The target was glutaredoxin from Georgenia: MTTRITIVTTPVCHFQEEVRQTLDALARDYPLEVREVALDSREGHALVNAHRPAMMPLVLVDDVYLSEGPLARRSLEGLLLARHEAVPAGR

The starting binder was an antibody Fv, with heavy (HC) and light (LC) chains each numbered sequentially: VH: EVQLVESGGGLVQPGRSLTLSCGASGFTFSKYDMHWVRQAPGKGLEWVSGIDSDGDDTGYADSVKGRFIISRDNAKNSLYLHMRSLTAEDTALYYCAKDKGGKFWVRLKFDYWGQGTLVTVSS VL: QSVLTQPPSVSAAPGQKVAISCSGSTSNIAWLYVSWYQQFPGTAPKLLLYDNNKRASGIPDRFSGSKSGTSATLGITGLQTGDEAVYFCSTWDVTLDTGLFGGGTKLTVL

The two are predicted to dock like this:
Amino acid sequence: MTTRITIVTTPVCHFQEEVRQTLDALARDYPLEVREVALDSREGHALVNAHRPAMMPLVLVDDVYLSEGPLARRSLEGLLLARHEAVPAGR
Amino acid sequence: EVQLVESGGGLVQPGRSLTLSCGASGFTFSKYDMHWVRQAPGKGLEWVSGIDSDGDDTGYADSVKGRFIISRDNAKNSLYLHMRSLTAEDTALYYCAKDKGGKFWVRLKFDYWGQGTLVTVSS
Amino acid sequence: QSVLTQPPSVSAAPGQKVAISCSGSTSNIAWLYVSWYQQFPGTAPKLLLYDNNKRASGIPDRFSGSKSGTSATLGITGLQTGDEAVYFCSTWDVTLDTGLFGGGTKLTVL
């Protein structure tokens, strides 16, 4: 089961590169689909209006809010581990 | 036989510090994540803090962040909770709990508990 | 107010069955694993179920667990007077970055 990650980004953000590095590292180990959405796009504006983050980047997992600003690796890895373990054999 | 023995509780004034200890035996301590869970008199359970098996990763409840520090000494089979800036809301029986296995940020499954050590914070 | 919501009490007669609910959110119950604990007065909690539906060692099969969406359920059949206790659900929350316990459910067997 591929987990879809949406990261809403800005041109200037202190945490953004660290979050990208975390997502890249996890993508090596788990079936992830990561897409970046610029804040100044139509979709980016809609997502920020819906979630109203105080910090950037905004990170969603399957369209559900996960984090804003810094992202601890264990937070995302925990849910990815649980999903991997729950997949029945042959799926 | 798995045993967890907490100590270090007592009566303290608000603003003071206290260190709790938990001595572990009957299992390979260094293989397991460990936790502190507290229960105020007549109230439910509150997860306080956790530490992974090698001490690299820690977690804290919002109510204690910045005031409490969890640590472990695998050579001494000991778990610690250093509590600073105590308030009346920290009054509780503090349990040491062993995780059954896996990462504590995926699941919480505490298969062994100590008897608890009482901390009372009162003027 | 607990992030994980349990009814404060439930009751049923000996031999009957009961279900204890635990309501949470996507970032905890839906995404991660639920454990259940039994606590008798004056004693430490005891692990009853883990990983949603697995019984801890020595727990009879009349105790069962399930989850659906953001809600988990502890089921007890063949109720005995010795089952009177407080029952807690527990899980991690990835968004809050914290462990959670429900507020507890007192089971009375009448």

All structures and binding changes described here were predicted by computation, not observed in an experiment.

## Design 1: HC Arg107 to asparagine

The first swap put asparagine in place of HC Arg107, a CDR-H3 residue that formed a salt bridge with target Glu85. This variant was predicted to bind worse than the starting design, which remained the parent, the best design so far. The model could not place the variant reliably, so its contacts offered no explanation, although a short, neutral amide cannot form a salt bridge.

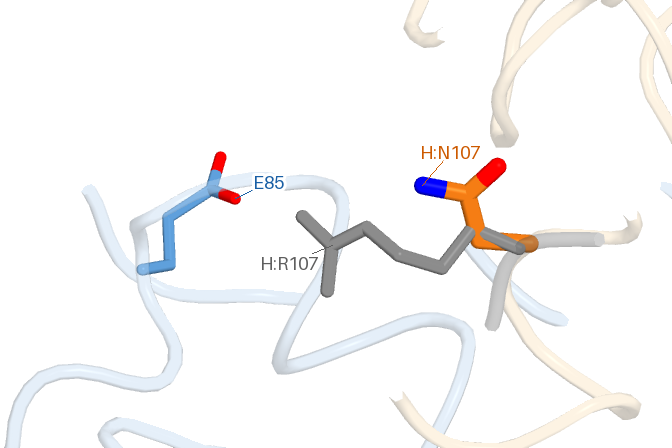
Asparagine (new, orange) in place of HC Arg107 (old, gray), with target Glu85 (blue). The close-ups each come from a single predicted structure, whose polar contacts are dashed; the text goes by what most predictions agree on, which may be fewer bonds.

## Design 2: HC Trp105 to tyrosine

Tyrosine went in place of HC Trp105, which lay against target Arg74 from CDR-H3. In the model, the swap seemed to help binding, and this design became the parent. Tyrosine kept the Arg74 contact and also met target Gly78. Glycine leaves a helix surface exposed, and the smaller ring may have settled there more easily.

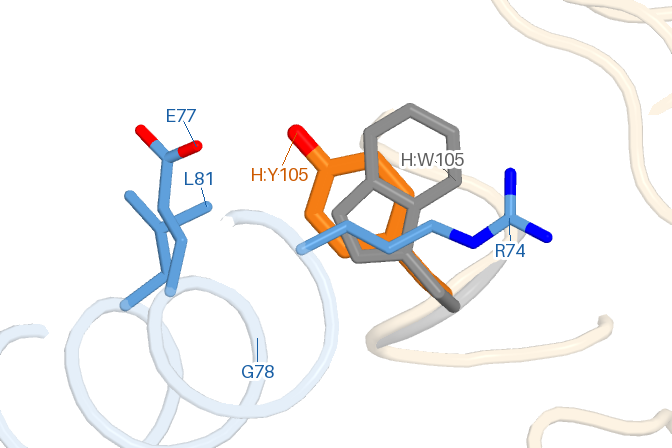
Tyrosine in place of HC Trp105, with target Arg74, Glu77, Gly78 and Leu81.

## Design 3: HC Phe104 to isoleucine

Next door, isoleucine went in place of HC Phe104, which only grazed target Arg74. Placed in the parent, it shifted predicted binding strongly for the better and was carried forward.

Isoleucine packed against target Leu81, and contacts changed elsewhere too. LC Leu32 met target Leu79, while LC Trp92 gained packing with target Arg74 and a hydrogen bond to Ser75. HC Tyr105 left target Gly78, and HC Val106 left target Leu81 and Ala82. The compact, branched side chain probably let the antibody sit differently, so the benefit may have extended well beyond the swapped residue.

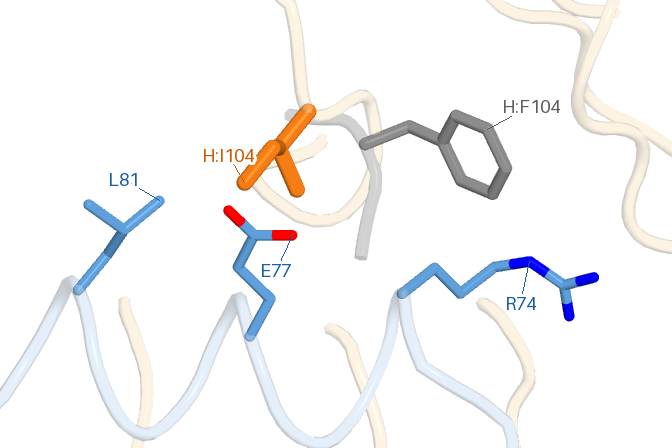
Isoleucine in place of HC Phe104, with the old binder overlaid on the new pose and target Arg74, Glu77 and Leu81 shown.

## Design 4: LC Leu32 to tyrosine

In CDR-L1, tyrosine went in place of LC Leu32, which rested on target Leu79. For this variant, the interface was predicted to be far weaker, and the parent was kept. Tyrosine touched target Ser75, Gly78 and Leu79 and hydrogen-bonded to the Ser75 backbone. However, LC Thr95 lost its hydrogen bond and packing with target Leu66, and LC Asp97 left target Ala72. The bulky ring may have made its own contacts at the cost of displacing CDR-L3.

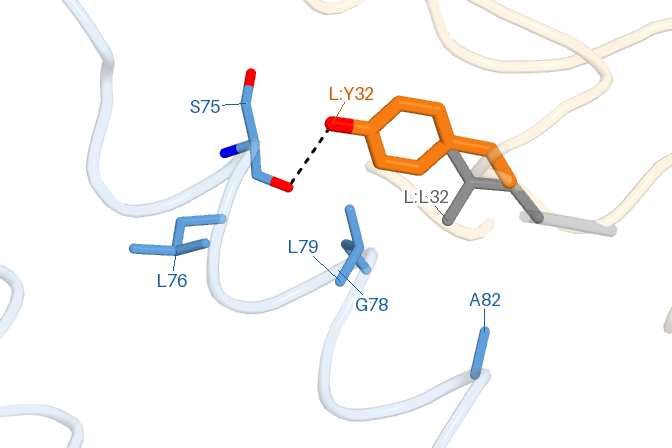
Tyrosine in place of LC Leu32, with target Ser75, Leu76, Gly78, Leu79 and Ala82.

## Design 5: HC Gly59 to serine

This design had serine in place of HC Gly59, a CDR-H2 residue just within reach of target Arg74. The swap seemed not to matter for modelled binding and was not kept. Serine packed against Arg74, and LC Leu32 picked up target Gly78, but these additions apparently contributed little.

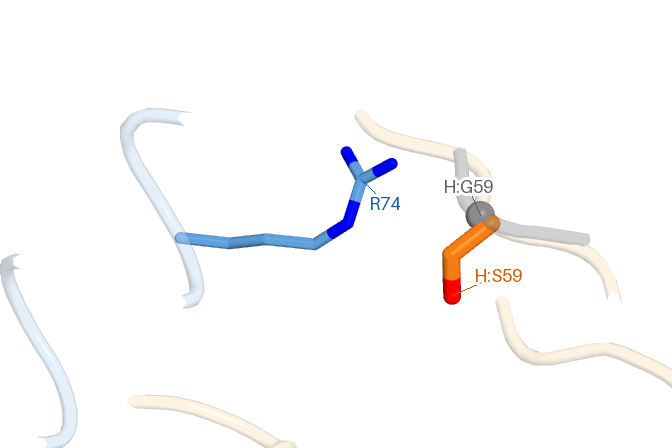
Serine in place of HC Gly59, with target Arg74.

## Design 6: LC Leu32 to glycine

Glycine in place of LC Leu32 removed the side chain that touched target Leu79. This shifted predicted binding sharply for the worse, so the parent stood. No dependable pose emerged to show why. Plausibly, glycine gave up useful hydrophobic packing and made the loop more flexible.

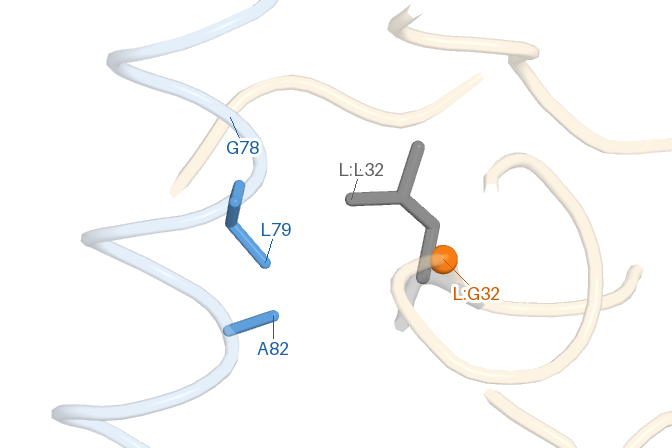
Glycine in place of LC Leu32, overlaid on the parent's pose, with target Gly78, Leu79 and Ala82.

## Design 7: HC Arg107 to serine

Serine went in place of HC Arg107, the salt-bridge partner of target Glu85. The variant was predicted to bind far worse and was dropped. Serine made no lasting contact with the target, and LC Tyr33 lost its hydrogen bond to Glu85, although LC Asp97 gained packing with target Ser75. As with asparagine, the likely problem was the loss of arginine's reach and positive charge.

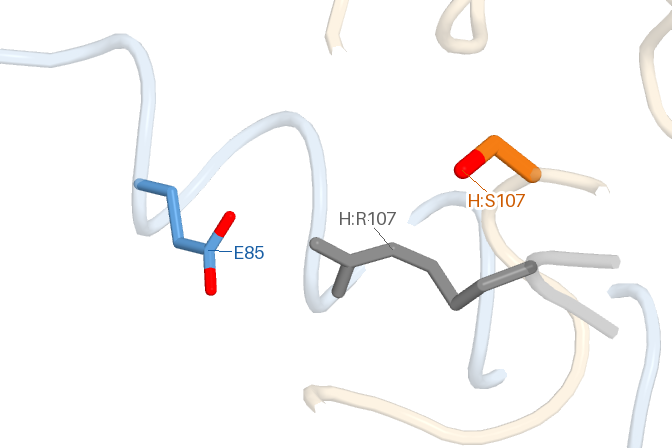
Serine in place of HC Arg107, with target Glu85.

## Design 8: LC Ala30 to glycine

Glycine went in place of LC Ala30, a CDR-L1 residue with no consistent target contact. In the prediction, the swap seemed to hurt binding, and alanine stayed. Glycine did not engage the target either. Elsewhere, LC Thr26, Leu32 and Val94 gained contacts with target Val64, Gly78 and Leu79, respectively, while LC Trp92 came away from target Arg74. These mixed changes did not clearly explain the result, though an indirect effect on loop shape was possible.

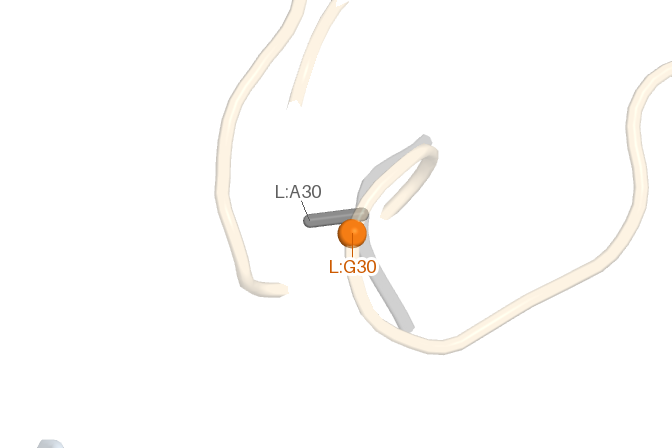
Glycine in place of LC Ala30, with no target residue near enough to show.

## Design 9: LC Trp92 to serine

In CDR-L3, serine went in place of LC Trp92, which leaned on target Arg74 and hydrogen-bonded to Ser75. The swap caused a large unfavorable shift in computed binding and was discarded. The pose was too uncertain to interpret. On chemical grounds, serine could still form hydrogen bonds, but it probably could not replace the reach and broad face of the indole ring.

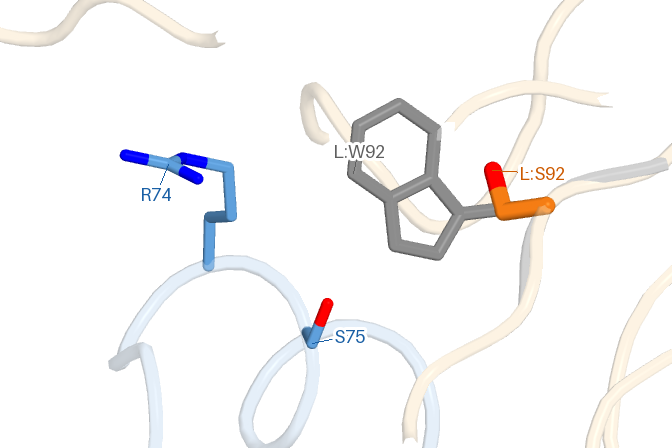
Serine in place of LC Trp92, overlaid on the parent's pose, with target Arg74 and Ser75.

## Design 10: HC Asp57 to glutamine

Glutamine went in place of HC Asp57, which formed a salt bridge from CDR-H2 to target Arg74. For this variant, predicted binding was worse, and the parent was unchanged. Glutamine only brushed target Arg74 and Glu77, and LC Trp92 lost its packing against Arg74. A polar but neutral side chain was apparently a poor substitute for a negative charge beside this arginine.

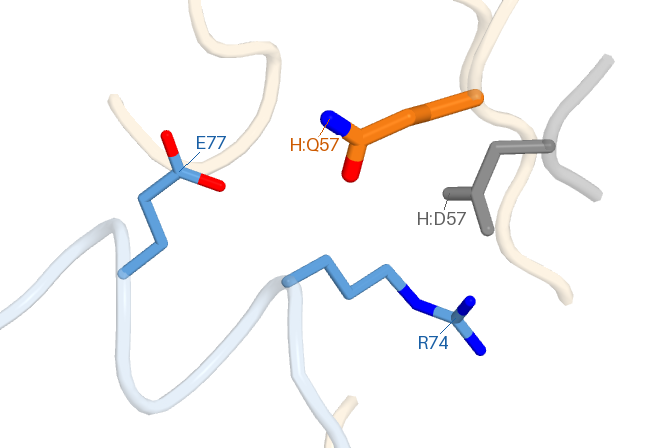
Glutamine in place of HC Asp57, with target Arg74 and Glu77.

## Design 11: HC Ile104 to threonine

This design put threonine in place of HC Ile104, which sat against target Leu81. The swap seemed to make no real difference to computed binding, so isoleucine stayed. Threonine preserved the Leu81 contact. Both residues branch at the beta carbon and are smaller than the original phenylalanine, which suggested that compact shape mattered more here than strong hydrophobicity.

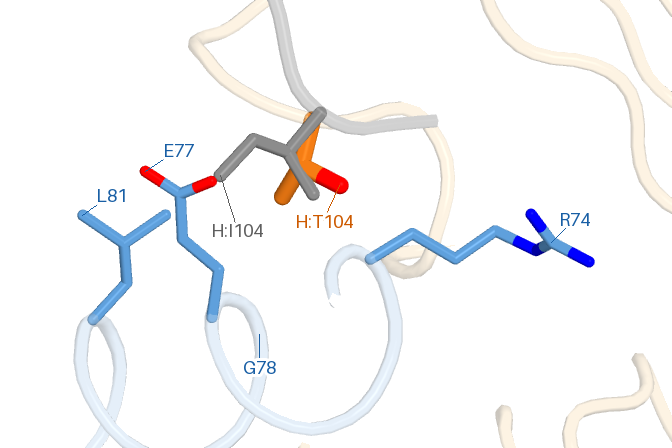
Threonine in place of HC Ile104, with target Arg74, Glu77, Gly78 and Leu81.

## Design 12: HC Arg107 to glycine

Glycine went in place of HC Arg107, still paired with target Glu85 in the parent. It moved predicted binding far in the unfavorable direction, and arginine was retained. Glycine had no stable target contact, and LC Tyr33 again lost its hydrogen bond to Glu85, while HC Val106 regained target Leu81. Together, the asparagine, serine and glycine results pointed to the missing salt bridge as the likely common cause.

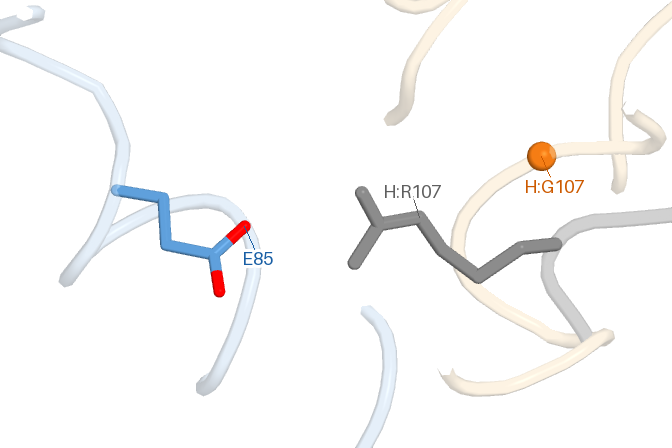
Glycine in place of HC Arg107, with target Glu85.

## Design 13: LC Thr95 to asparagine

Asparagine went in place of LC Thr95, a CDR-L3 residue that packed against target Leu66 and hydrogen-bonded to its backbone. The variant was predicted to bind worse and was set aside. Asparagine kept the hydrogen bond but not the packing, and LC Trp31 lost contact with target Val61. Threonine probably suited this target strand because it offered a methyl group alongside its hydroxyl.

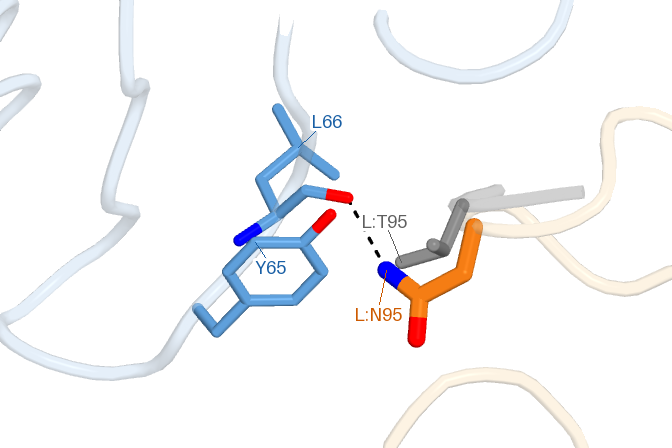
Asparagine in place of LC Thr95, with target Tyr65 and Leu66.

## Design 14: HC Asp57 to valine

Valine went in place of HC Asp57, an acidic partner of target Arg74. In the model, this seemed to hurt binding greatly, and aspartate stayed. Valine made only glancing contact with Arg74. Like glutamine it lacked the charge, and its side chain could not hydrogen-bond either, which may explain the larger penalty.

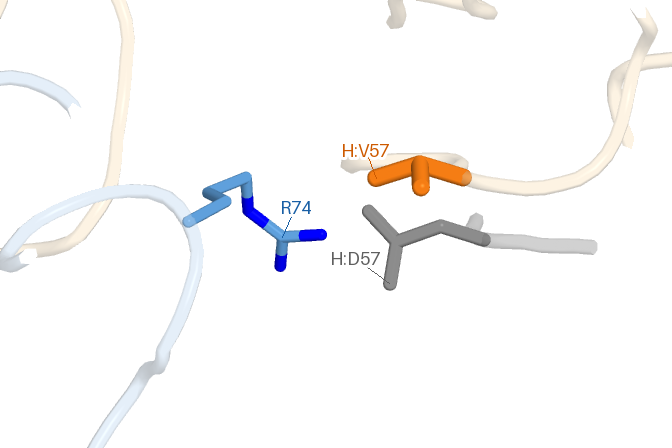
Valine in place of HC Asp57, with target Arg74.

## Design 15: LC Tyr33 to tryptophan

In CDR-L1, tryptophan went in place of LC Tyr33, which touched target Ala82 and hydrogen-bonded to Glu85. Placed in the parent, it shifted predicted binding favorably, and this design became the new parent. Tryptophan gave up the hydrogen bond but spread across target Gly78, Leu81 and Ala82, while LC Leu32 also gained contact with Gly78. Small glycine and alanine residues leave room on a helix for a broad ring, and covering that surface probably outweighed the lost bond.

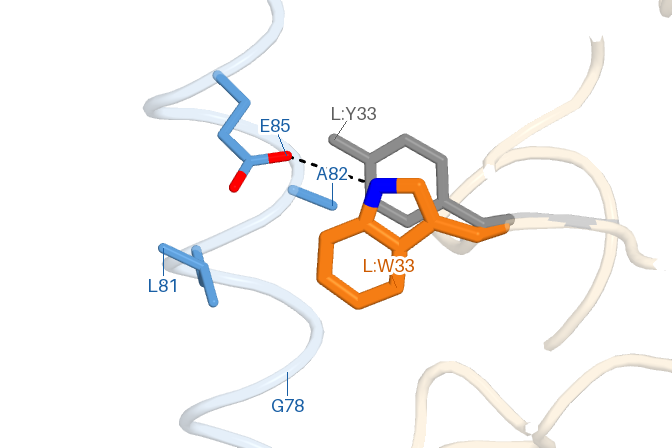
Tryptophan in place of LC Tyr33, with target Gly78, Leu81, Ala82 and Glu85.

## Design 16: HC Phe110 to leucine

Leucine went in place of HC Phe110, a CDR-H3 residue without a persistent target contact. The swap seemed not to matter for predicted binding and was not carried forward. Leucine did not engage the target either, and presumably filled any structural role about as well.

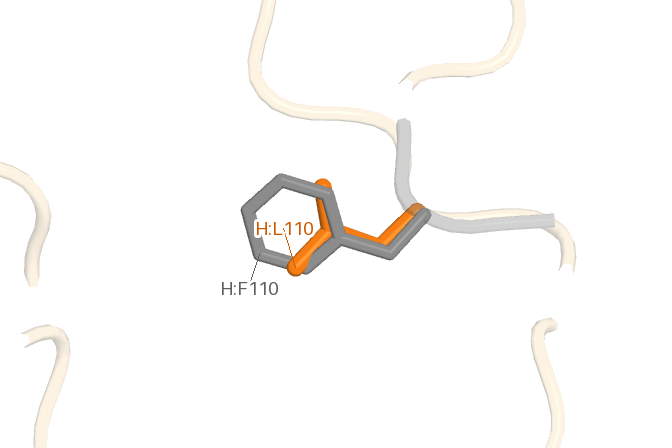
Leucine in place of HC Phe110, with no target residue near enough to show.

## Design 17: LC Leu32 to methionine

Methionine went in place of LC Leu32, which in this parent lay against target Gly78. It left computed binding about where it was, so leucine stayed. Methionine touched both Gly78 and Leu79 on the target. Set beside the tyrosine and glycine results, this suggested a space suited to a medium-sized, nonpolar side chain.

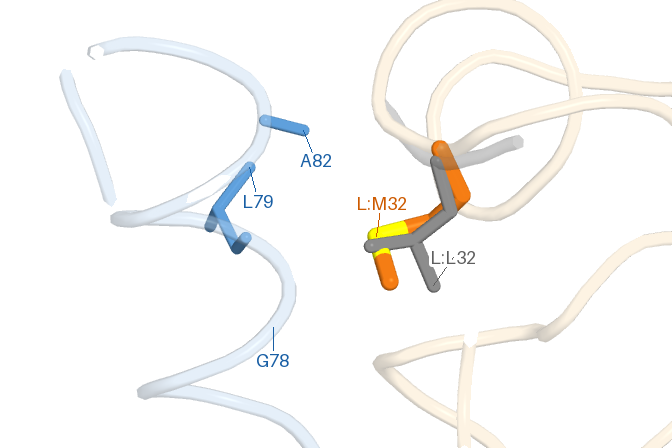
Methionine in place of LC Leu32, with target Gly78, Leu79 and Ala82.

## The best design and what the predictions favored

Design 15 was the best overall, with a confidently modelled interface and far better predicted binding than the start. It carried isoleucine in place of HC Phe104, tyrosine in place of HC Trp105 and tryptophan in place of LC Tyr33.

Its sequence was: VH: EVQLVESGGGLVQPGRSLTLSCGASGFTFSKYDMHWVRQAPGKGLEWVSGIDSDGDDTGYADSVKGRFIISRDNAKNSLYLHMRSLTAEDTALYYCAKDKGGKIYVRLKFDYWGQGTLVTVSS VL: QSVLTQPPSVSAAPGQKVAISCSGSTSNIAWLWVSWYQQFPGTAPKLLLYDNNKRASGIPDRFSGSKSGTSATLGITGLQTGDEAVYFCSTWDVTLDTGLFGGGTKLTVL

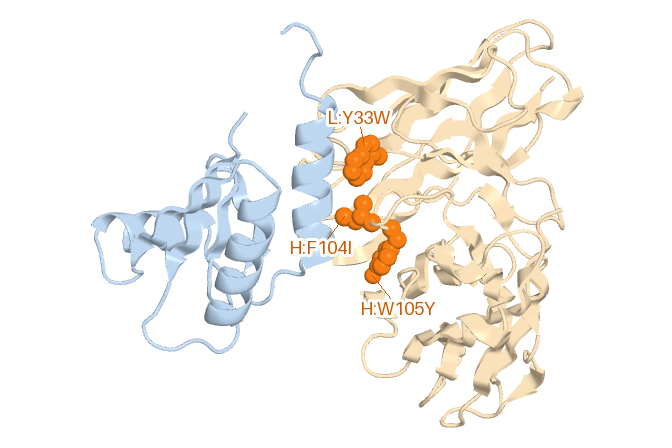
The final complex, with the target in pale blue, the binder in pale orange and the side chains changed from the start as orange spheres.

The predictions favored a binder that matched the charges at both ends of the target's helical stretch from Arg74 to Glu85, with aspartate at HC 57 for Arg74 and arginine at HC 107 for Glu85. They also favored aromatic rings against Arg74, supplied by HC Tyr105 and LC Trp92. HC Thr58, HC Val106 and LC Asp97 contacted that arginine too, but were never varied.

Between those charges, fit appeared to matter most: a compact, branched residue at HC 104 against target Leu81, leucine or methionine at LC 32 near target Gly78 and Leu79, and tryptophan at LC 33 over target Gly78, Leu81 and Ala82. On the target's strands, threonine was preferred to asparagine at LC 95, combining packing with a backbone hydrogen bond to Leu66. LC Trp31 and Val94 added nonpolar contacts nearby, though their importance went untested.

The predictions argued against neutral residues at HC 57 or HC 107, a return to phenylalanine at HC 104, a small side chain at LC 92, and glycine at LC 30 or LC 32. They also disfavored a bulky ring at LC 32, where added local contacts came with losses elsewhere in the interface.